An aspartate sits in a loop beside a patch of hydrophobic strand residues, offering a negative charge right next to a greasy surface. It belongs to our target, a DUF3168 domain-containing protein from Sphingomonas, and the binder is a nanobody. Every structure and outcome here is a prediction, with no measured affinity behind it.

Target sequence: MTPQDAIAGAVRAALAGRATLAAQVNGVFDAPPVRAARPYLLVDEPVLTDWSTKDQDGREVRIAVLVQDSGPTRGRVRGLAADVEAAVGAMSPALAGGWRIVSRVLLRNRVVAEDEMRLSAVVEFRVRMLRTAA

Starting nanobody: QVQLVESGGGVVQPGRSLRLSCAASGFTSVLFELGWYRQAPGKQRELVASIGYILGTINYADSVKGRFTISRDNSKNTMYLQMNSLKPEDTAVYYCAKESTDGMSDETYWGQGTQVTVSS

In silico complex, binder last:
Amino acid sequence: MTPQDAIAGAVRAALAGRATLAAQVNGVFDAPPVRAARPYLLVDEPVLTDWSTKDQDGREVRIAVLVQDSGPTRGRVRGLAADVEAAVGAMSPALAGGWRIVSRVLLRNRVVAEDEMRLSAVVEFRVRMLRTAA
Amino acid sequence: QVQLVESGGGVVQPGRSLRLSCAASGFTSVLFELGWYRQAPGKQRELVASIGYILGTINYADSVKGRFTISRDNSKNTMYLQMNSLKPEDTAVYYCAKESTDGMSDETYWGQGTQVTVSS
């Protein structure tokens, strides 16, 4: 179980377990889908750097969830982004593979428009996580 | 590692068109922008056009608006610059660049450049 799998799996589970997201989105993906109706969520590949101590494996991780939405107004994409932020912010610190989140900081939550009809949001966190070295 | 390979440069007459391609590989995050920059002899490198990889946001320099169109084909990991109504002032080496927007890195990666010459 890689640290990437542990954190990405937890993010996907947190998003899938939030009823307000599940009711509104057409899917939660870990790679850009070939065909998916908006709105949908995309969990970007985590970016990891070493954060180990002498006795513990550690990773500092940027996670990002994109809300790919549509429409002329920003109400839905803002609401979905808030739900994503809440879901990731509340996810269990106990991860697979013995990893544990020890800090979690929102980096940004912002709406981006390609044009009048294609709206996205980017919700990013910095996570620090540790595991007792085997 | 990130690799950017430009192609499509050449010599054309004023008023003609040229299409540049940038094959981009070696990235795992989708939060980045791809861009075309150009540098004429004795001048500073300047942004021509940029496009967000996944977000699709597009920017153009004022000098090329209405004449140049940036686009991408993510199935081929390729960015394009369609350059119409070319002028002698567009003569430059054109560079593909990648800039991360992931909050963890601020590195810019550059291709080797492709020459565009507009002359009668």

Numbering runs sequentially along each chain, without an antibody scheme. The aspartate is target D44, which hydrogen-bonds to S29 and the backbone of V30 in the nanobody's first binding loop, CDR1. Binder V30 and L31, with I54 and L55 of CDR2, cover target P32, L42, L66, V112 and V122. In CDR3, M104 rests against target V47 and R62. Each design is made from, and compared with, the best design so far.

## Design 1

Problem: What do S29Y and L31M in CDR1 do together with T57K in CDR2?

Solution: The modelled interaction gets much weaker. Originally, S29 bonds to target D44, L31 lies against target L66 and V122, and T57 makes only glancing contact. A bulky tyrosine may disrupt the serine's bond, but the variant has no reliable pose to confirm that.

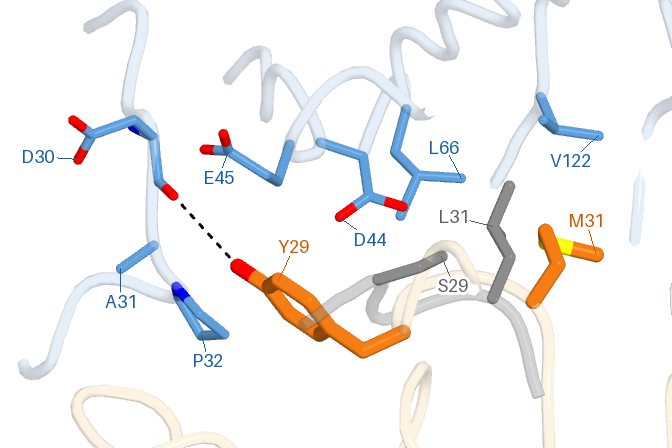
L31M and S29Y near target D44, L66 and V122, with old side chains gray, new ones orange and target residues blue. Only one of the repeated predictions is pictured each time, with dashes for its possible hydrogen bonds; a bond that most other predictions lack is treated as absent in the text.

## Design 2

Problem: How does glutamine fare in both CDR1 and CDR3, as L31Q and M104Q?

Solution: This design is predicted to bind far worse. Polar amides replace the hydrophobic side chains covering target L66, V122 and V47. Lost packing is plausible, though the new arrangement is uncertain and neither replacement is tested alone.

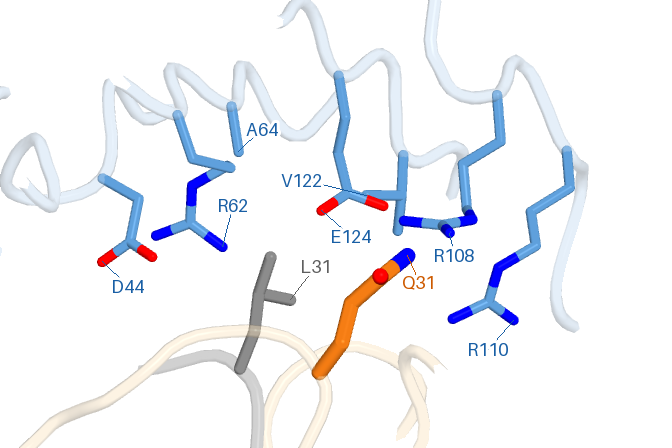
L31Q, laid onto the earlier design's pose, near target D44, A64 and V122.

## Design 3

Problem: What about one replacement per loop: V30I, I54L and M104Y?

Solution: The trio is expected to hurt badly. Binder V30 and I54 both lean on target P32, so even modest changes of shape could upset their shared fit. The new contacts cannot be assigned with confidence.

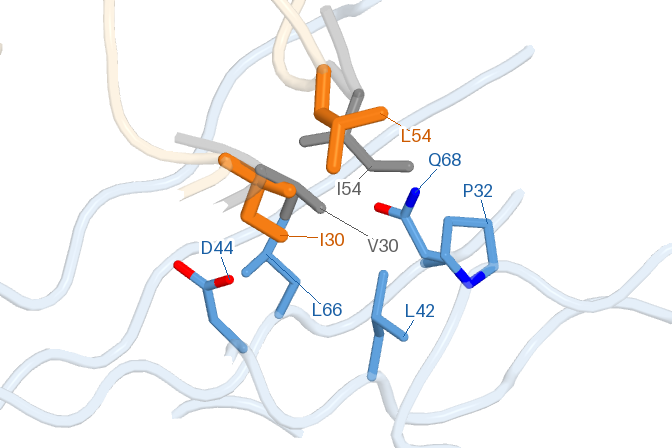
V30I and I54L beside target P32, L42 and L66.

## Design 4

Problem: What happens with two aromatic rings, L55F and M104Y?

Solution: The pair is computed to be unfavorable. Binder L55 sits on target V112 and V122, and M104 on target V47 and R62. Rigid rings may fit these surfaces less easily, although no dependable structure shows how.

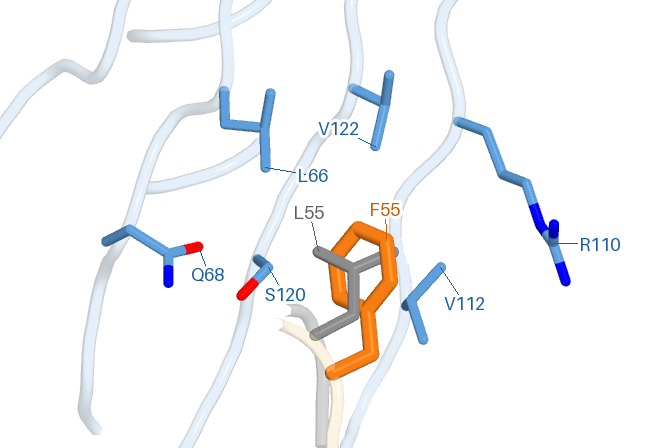
L55F among target L66, V112 and V122.

## Design 5

Problem: How do V30L in CDR1 and D102I in CDR3 compare with the start?

Solution: They are predicted to destabilize the complex, so the start remains the best design so far. V30 nestles against target P32 and D44, while D102 only brushes the target. Leucine might crowd the valine's spot, but its placement is unresolved.

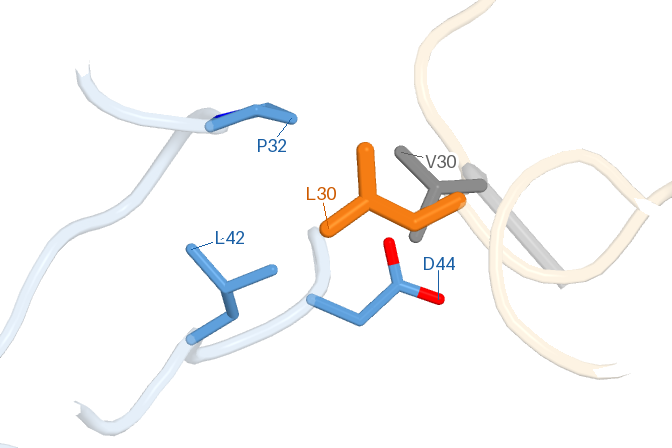
V30L next to target P32, L42 and D44.

## Design 6

Problem: What follows from L55I plus a charge reversal, D102R?

Solution: The modelled interaction gets stronger, and both replacements carry forward. D102 holds a negative charge near target E124, whereas R102 forms salt bridges with target D44 and E124. It also rests on target R62 and hydrogen-bonds to its backbone. I55 keeps target V112 and trades V122 for L66 and S120. Complementary charge is an appealing explanation, but either replacement could contribute.

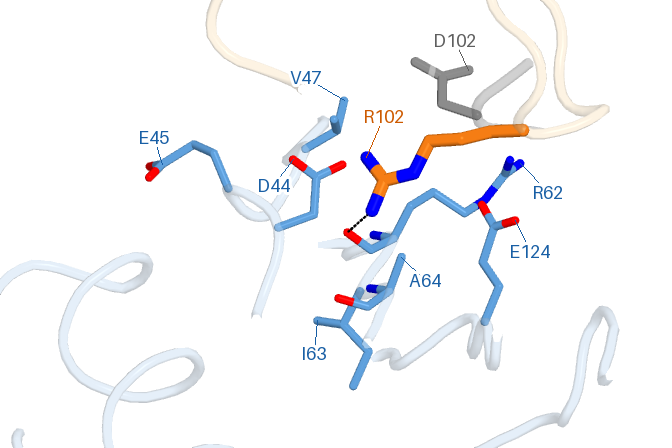
D102R with target D44, R62 and E124.

## Design 7

Problem: On this new background, what do V30I, L31F and T101V do?

Solution: Predicted binding is far worse, and no trustworthy pose emerges. V30 and L31 already fit against target P32, L66 and V122, so enlarging both may crowd CDR1. In CDR3, the original T101 merely grazes target R110.

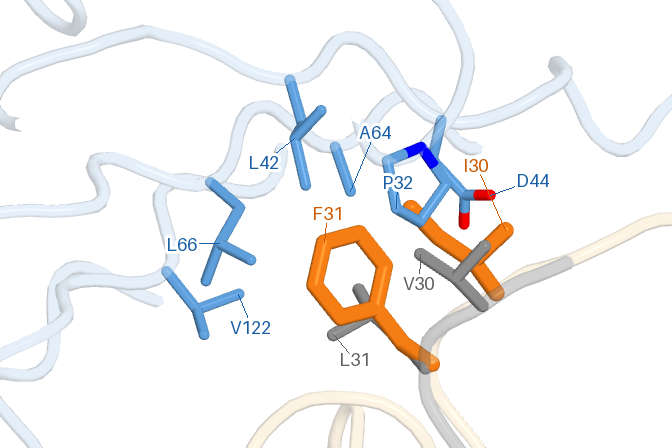
L31F and V30I near target P32, L66 and V122.

## Design 8

Problem: What if S29R and V30N accompany a return to leucine, I55L?

Solution: The combination is computed to be strongly unfavorable. It alters both CDR1 residues that hydrogen-bond to target D44, along with the isoleucine on target V112. Arginine near an acid need not help, since salt bridges depend on geometry, which here is uncertain.

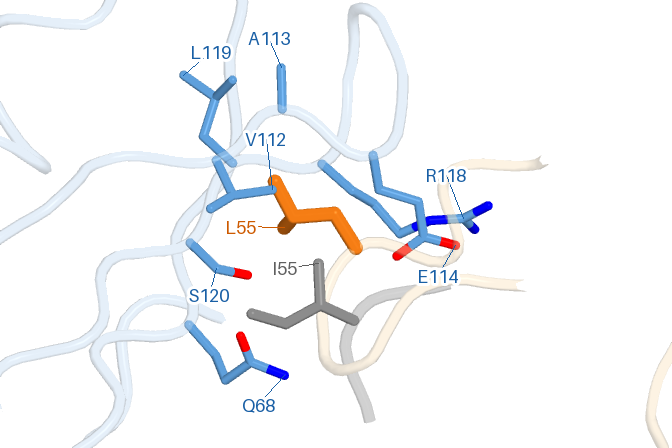
I55L, laid onto the earlier design's pose, near target V112, E114 and S120.

## Design 9

Problem: How does CDR1 respond to V30W and L31I?

Solution: The modelled interaction weakens sharply. Tryptophan is much larger than the valine against target P32, and isoleucine moves the branch point of the side chain on target L66 and V122. Without a credible pose, poor fit remains an inference.

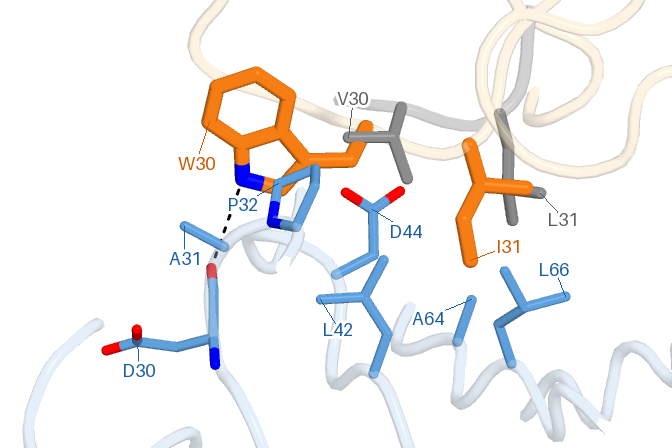
V30W and L31I beside target P32, D44 and L66.

## Design 10

Problem: What does V30I do alone?

Solution: It is expected to hurt greatly. Valine touches target P32 while its backbone bonds to target D44, and one extra carbon may be enough to disturb that arrangement, though isoleucine's contacts are unknown. This replacement could also account for the losses in designs 3 and 7.

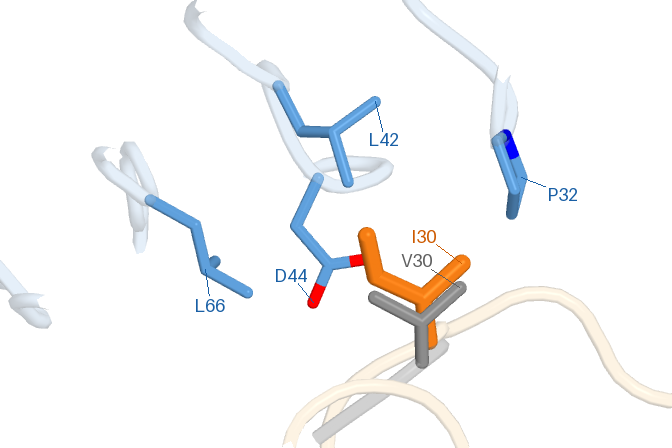
V30I near target P32, L42 and D44.

## Design 11

Problem: What if V30I comes with I55F and M104F?

Solution: This set is predicted to destabilize the complex severely. Rings replace the side chains on target V112 and R62, but cannot be placed reliably. Because V30I is so costly alone, we learn little about either phenylalanine.

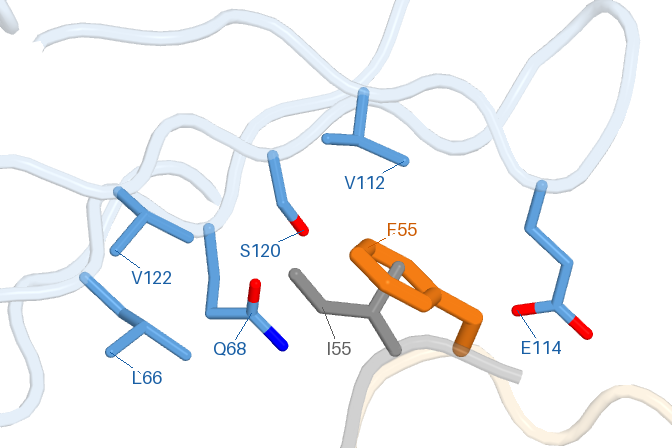
I55F among target L66, V112 and S120.

## Design 12

Problem: How do L31W, G56Y and M104D fare across the three loops?

Solution: The design is predicted to bind much worse, with no settled pose. Tryptophan may overfill leucine's place on target L66 and V122. Losing glycine's flexibility could also strain G56's backbone bond to target E114, and aspartate may not reproduce methionine's packing on target R62.

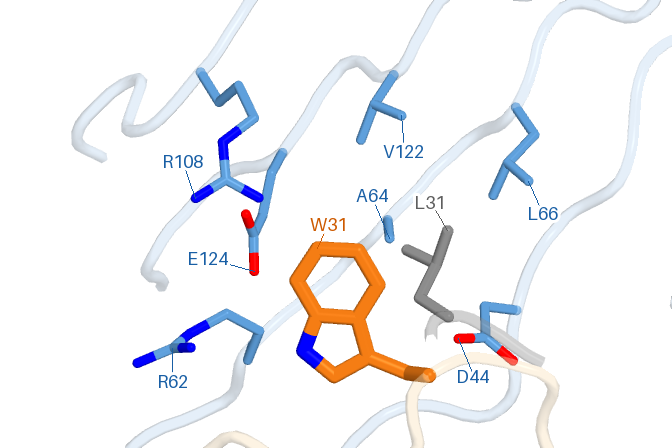
L31W near target D44, L66 and V122.

## Design 13

Problem: What happens when L31M is paired with T57I?

Solution: Predicted binding is about the same, and neither is kept. M31 preserves leucine's contacts with target L66 and V122 and adds D44, while I57 turns a light touch on target A113 into packing. The added contacts bring no evident gain. Methionine's apparent tolerance points toward S29Y or T57K in design 1, although the backgrounds differ.

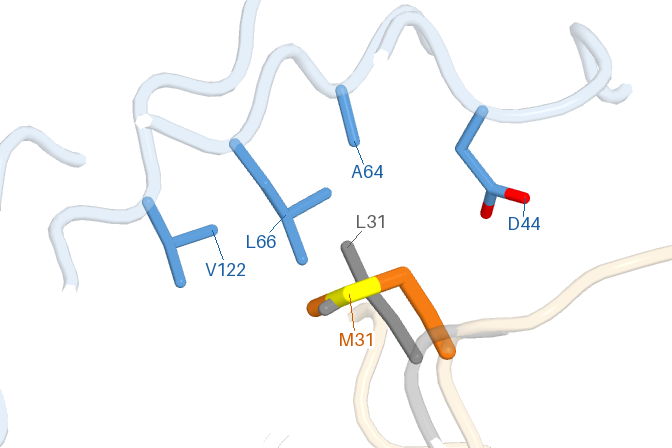
L31M with target D44, L66 and V122.

## Design 14

Problem: What comes of I55T in CDR2 with G103I and M104Q in CDR3?

Solution: Together they are predicted to stabilize the complex, and all carry forward. Where glycine scarcely reaches target R108, I103 packs against target L107, R108 and E124 and makes a backbone hydrogen bond to E124. This may outweigh the losses, as T55 retains only target V112 and Q104 just skims target R62.

Other contacts shift too. Binder L31 exchanges target L66 for D44, I54 leaves target L42, and T57 and T101 gain hydrogen bonds to target A113 and R108, respectively.

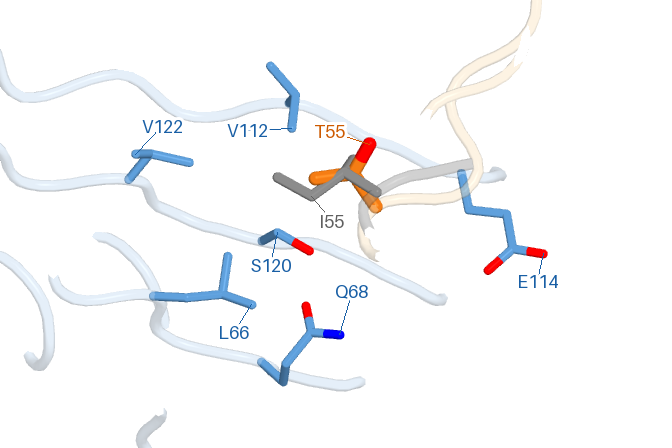
I55T near target L66, V112 and S120.

## Design 15

Problem: What does a negative charge in CDR3, S105D, do?

Solution: The modelled interaction is essentially unchanged, so serine stays. S105 has no consistent target contact, and aspartate only grazes target R62, probably too loosely for the opposite charges to matter.

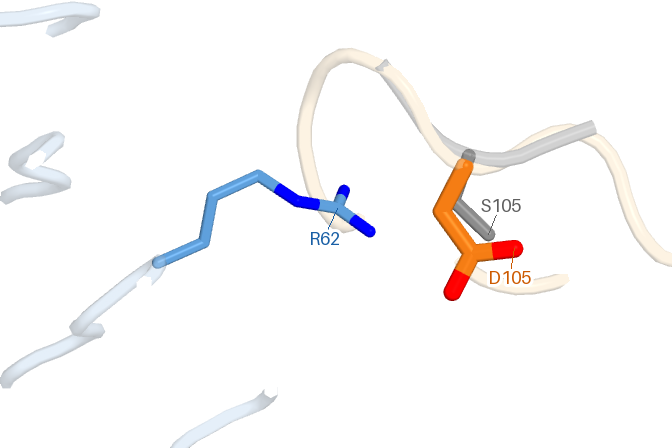
S105D beside target R62.

## Design 16

Problem: What is the effect of T55I alone in CDR2?

Solution: It is computed to be favorable and is kept. Threonine packs only against target V112, while isoleucine also reaches L66 and S120, suggesting that the larger nonpolar side chain fills this patch better. Binder I54 regains target L42 and G56 its bond to target E114, although hydrogen bonds from T57 to target A113 and from T101 to target R110 are lost. The gain in design 14 therefore probably comes from its CDR3 pair.

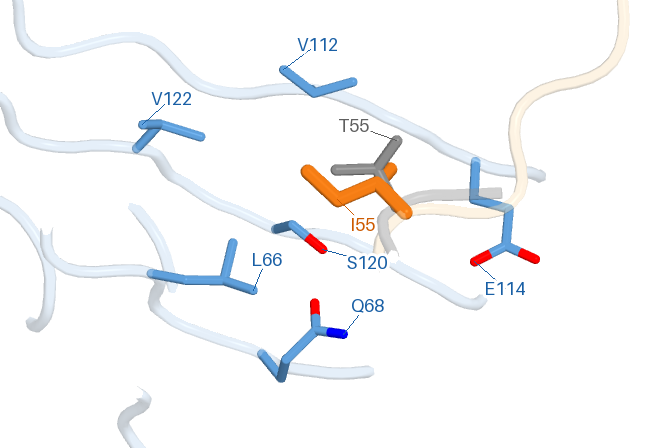
T55I among target L66, V112 and S120.

## What this target wants

Design 16 is the overall best. It carries L55I, D102R, G103I and M104Q, has a confidently modelled interface, and is predicted to bind far better than the start.

Its sequence: QVQLVESGGGVVQPGRSLRLSCAASGFTSVLFELGWYRQAPGKQRELVASIGYIIGTINYADSVKGRFTISRDNSKNTMYLQMNSLKPEDTAVYYCAKESTRIQSDETYWGQGTQVTVSS

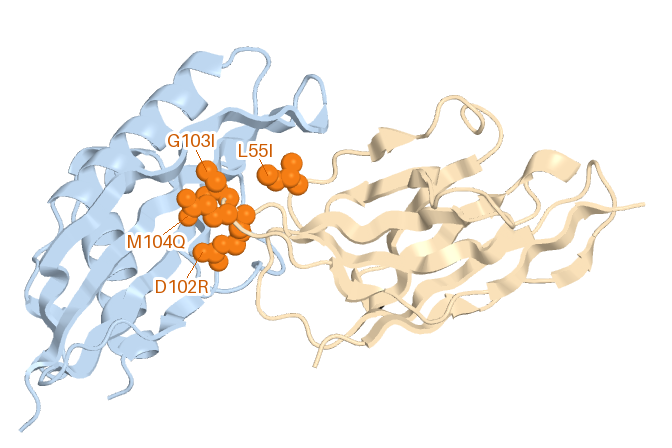
The whole final complex, with the target pale blue, the binder pale orange and side chains that differ from the start as orange spheres.

In CDR1, the predictions favor small residues around target D44: serine at 29 for its hydrogen bond and, most clearly, valine at 30, where even isoleucine is costly. Position 31 suits leucine, and apparently methionine, against target V122.

In CDR2, they favor aliphatic packing, with I54 on target P32, L42 and L66, and isoleucine over threonine at 55. G56 adds a backbone bond to target E114.

In CDR3, the favored combination has arginine at 102, salt-bridged to target D44, and isoleucine at 103, lying against target L107, R108 and E124, though neither is tested alone. Position 104 can be polar, as Q104 ends up hydrogen-bonded to target R62.

The predictions argue against enlarging binder position 30. They also suggest caution with aromatic rings at 29, 31, 55, 56 and 104, which appear only in designs expected to bind worse, though always alongside other replacements.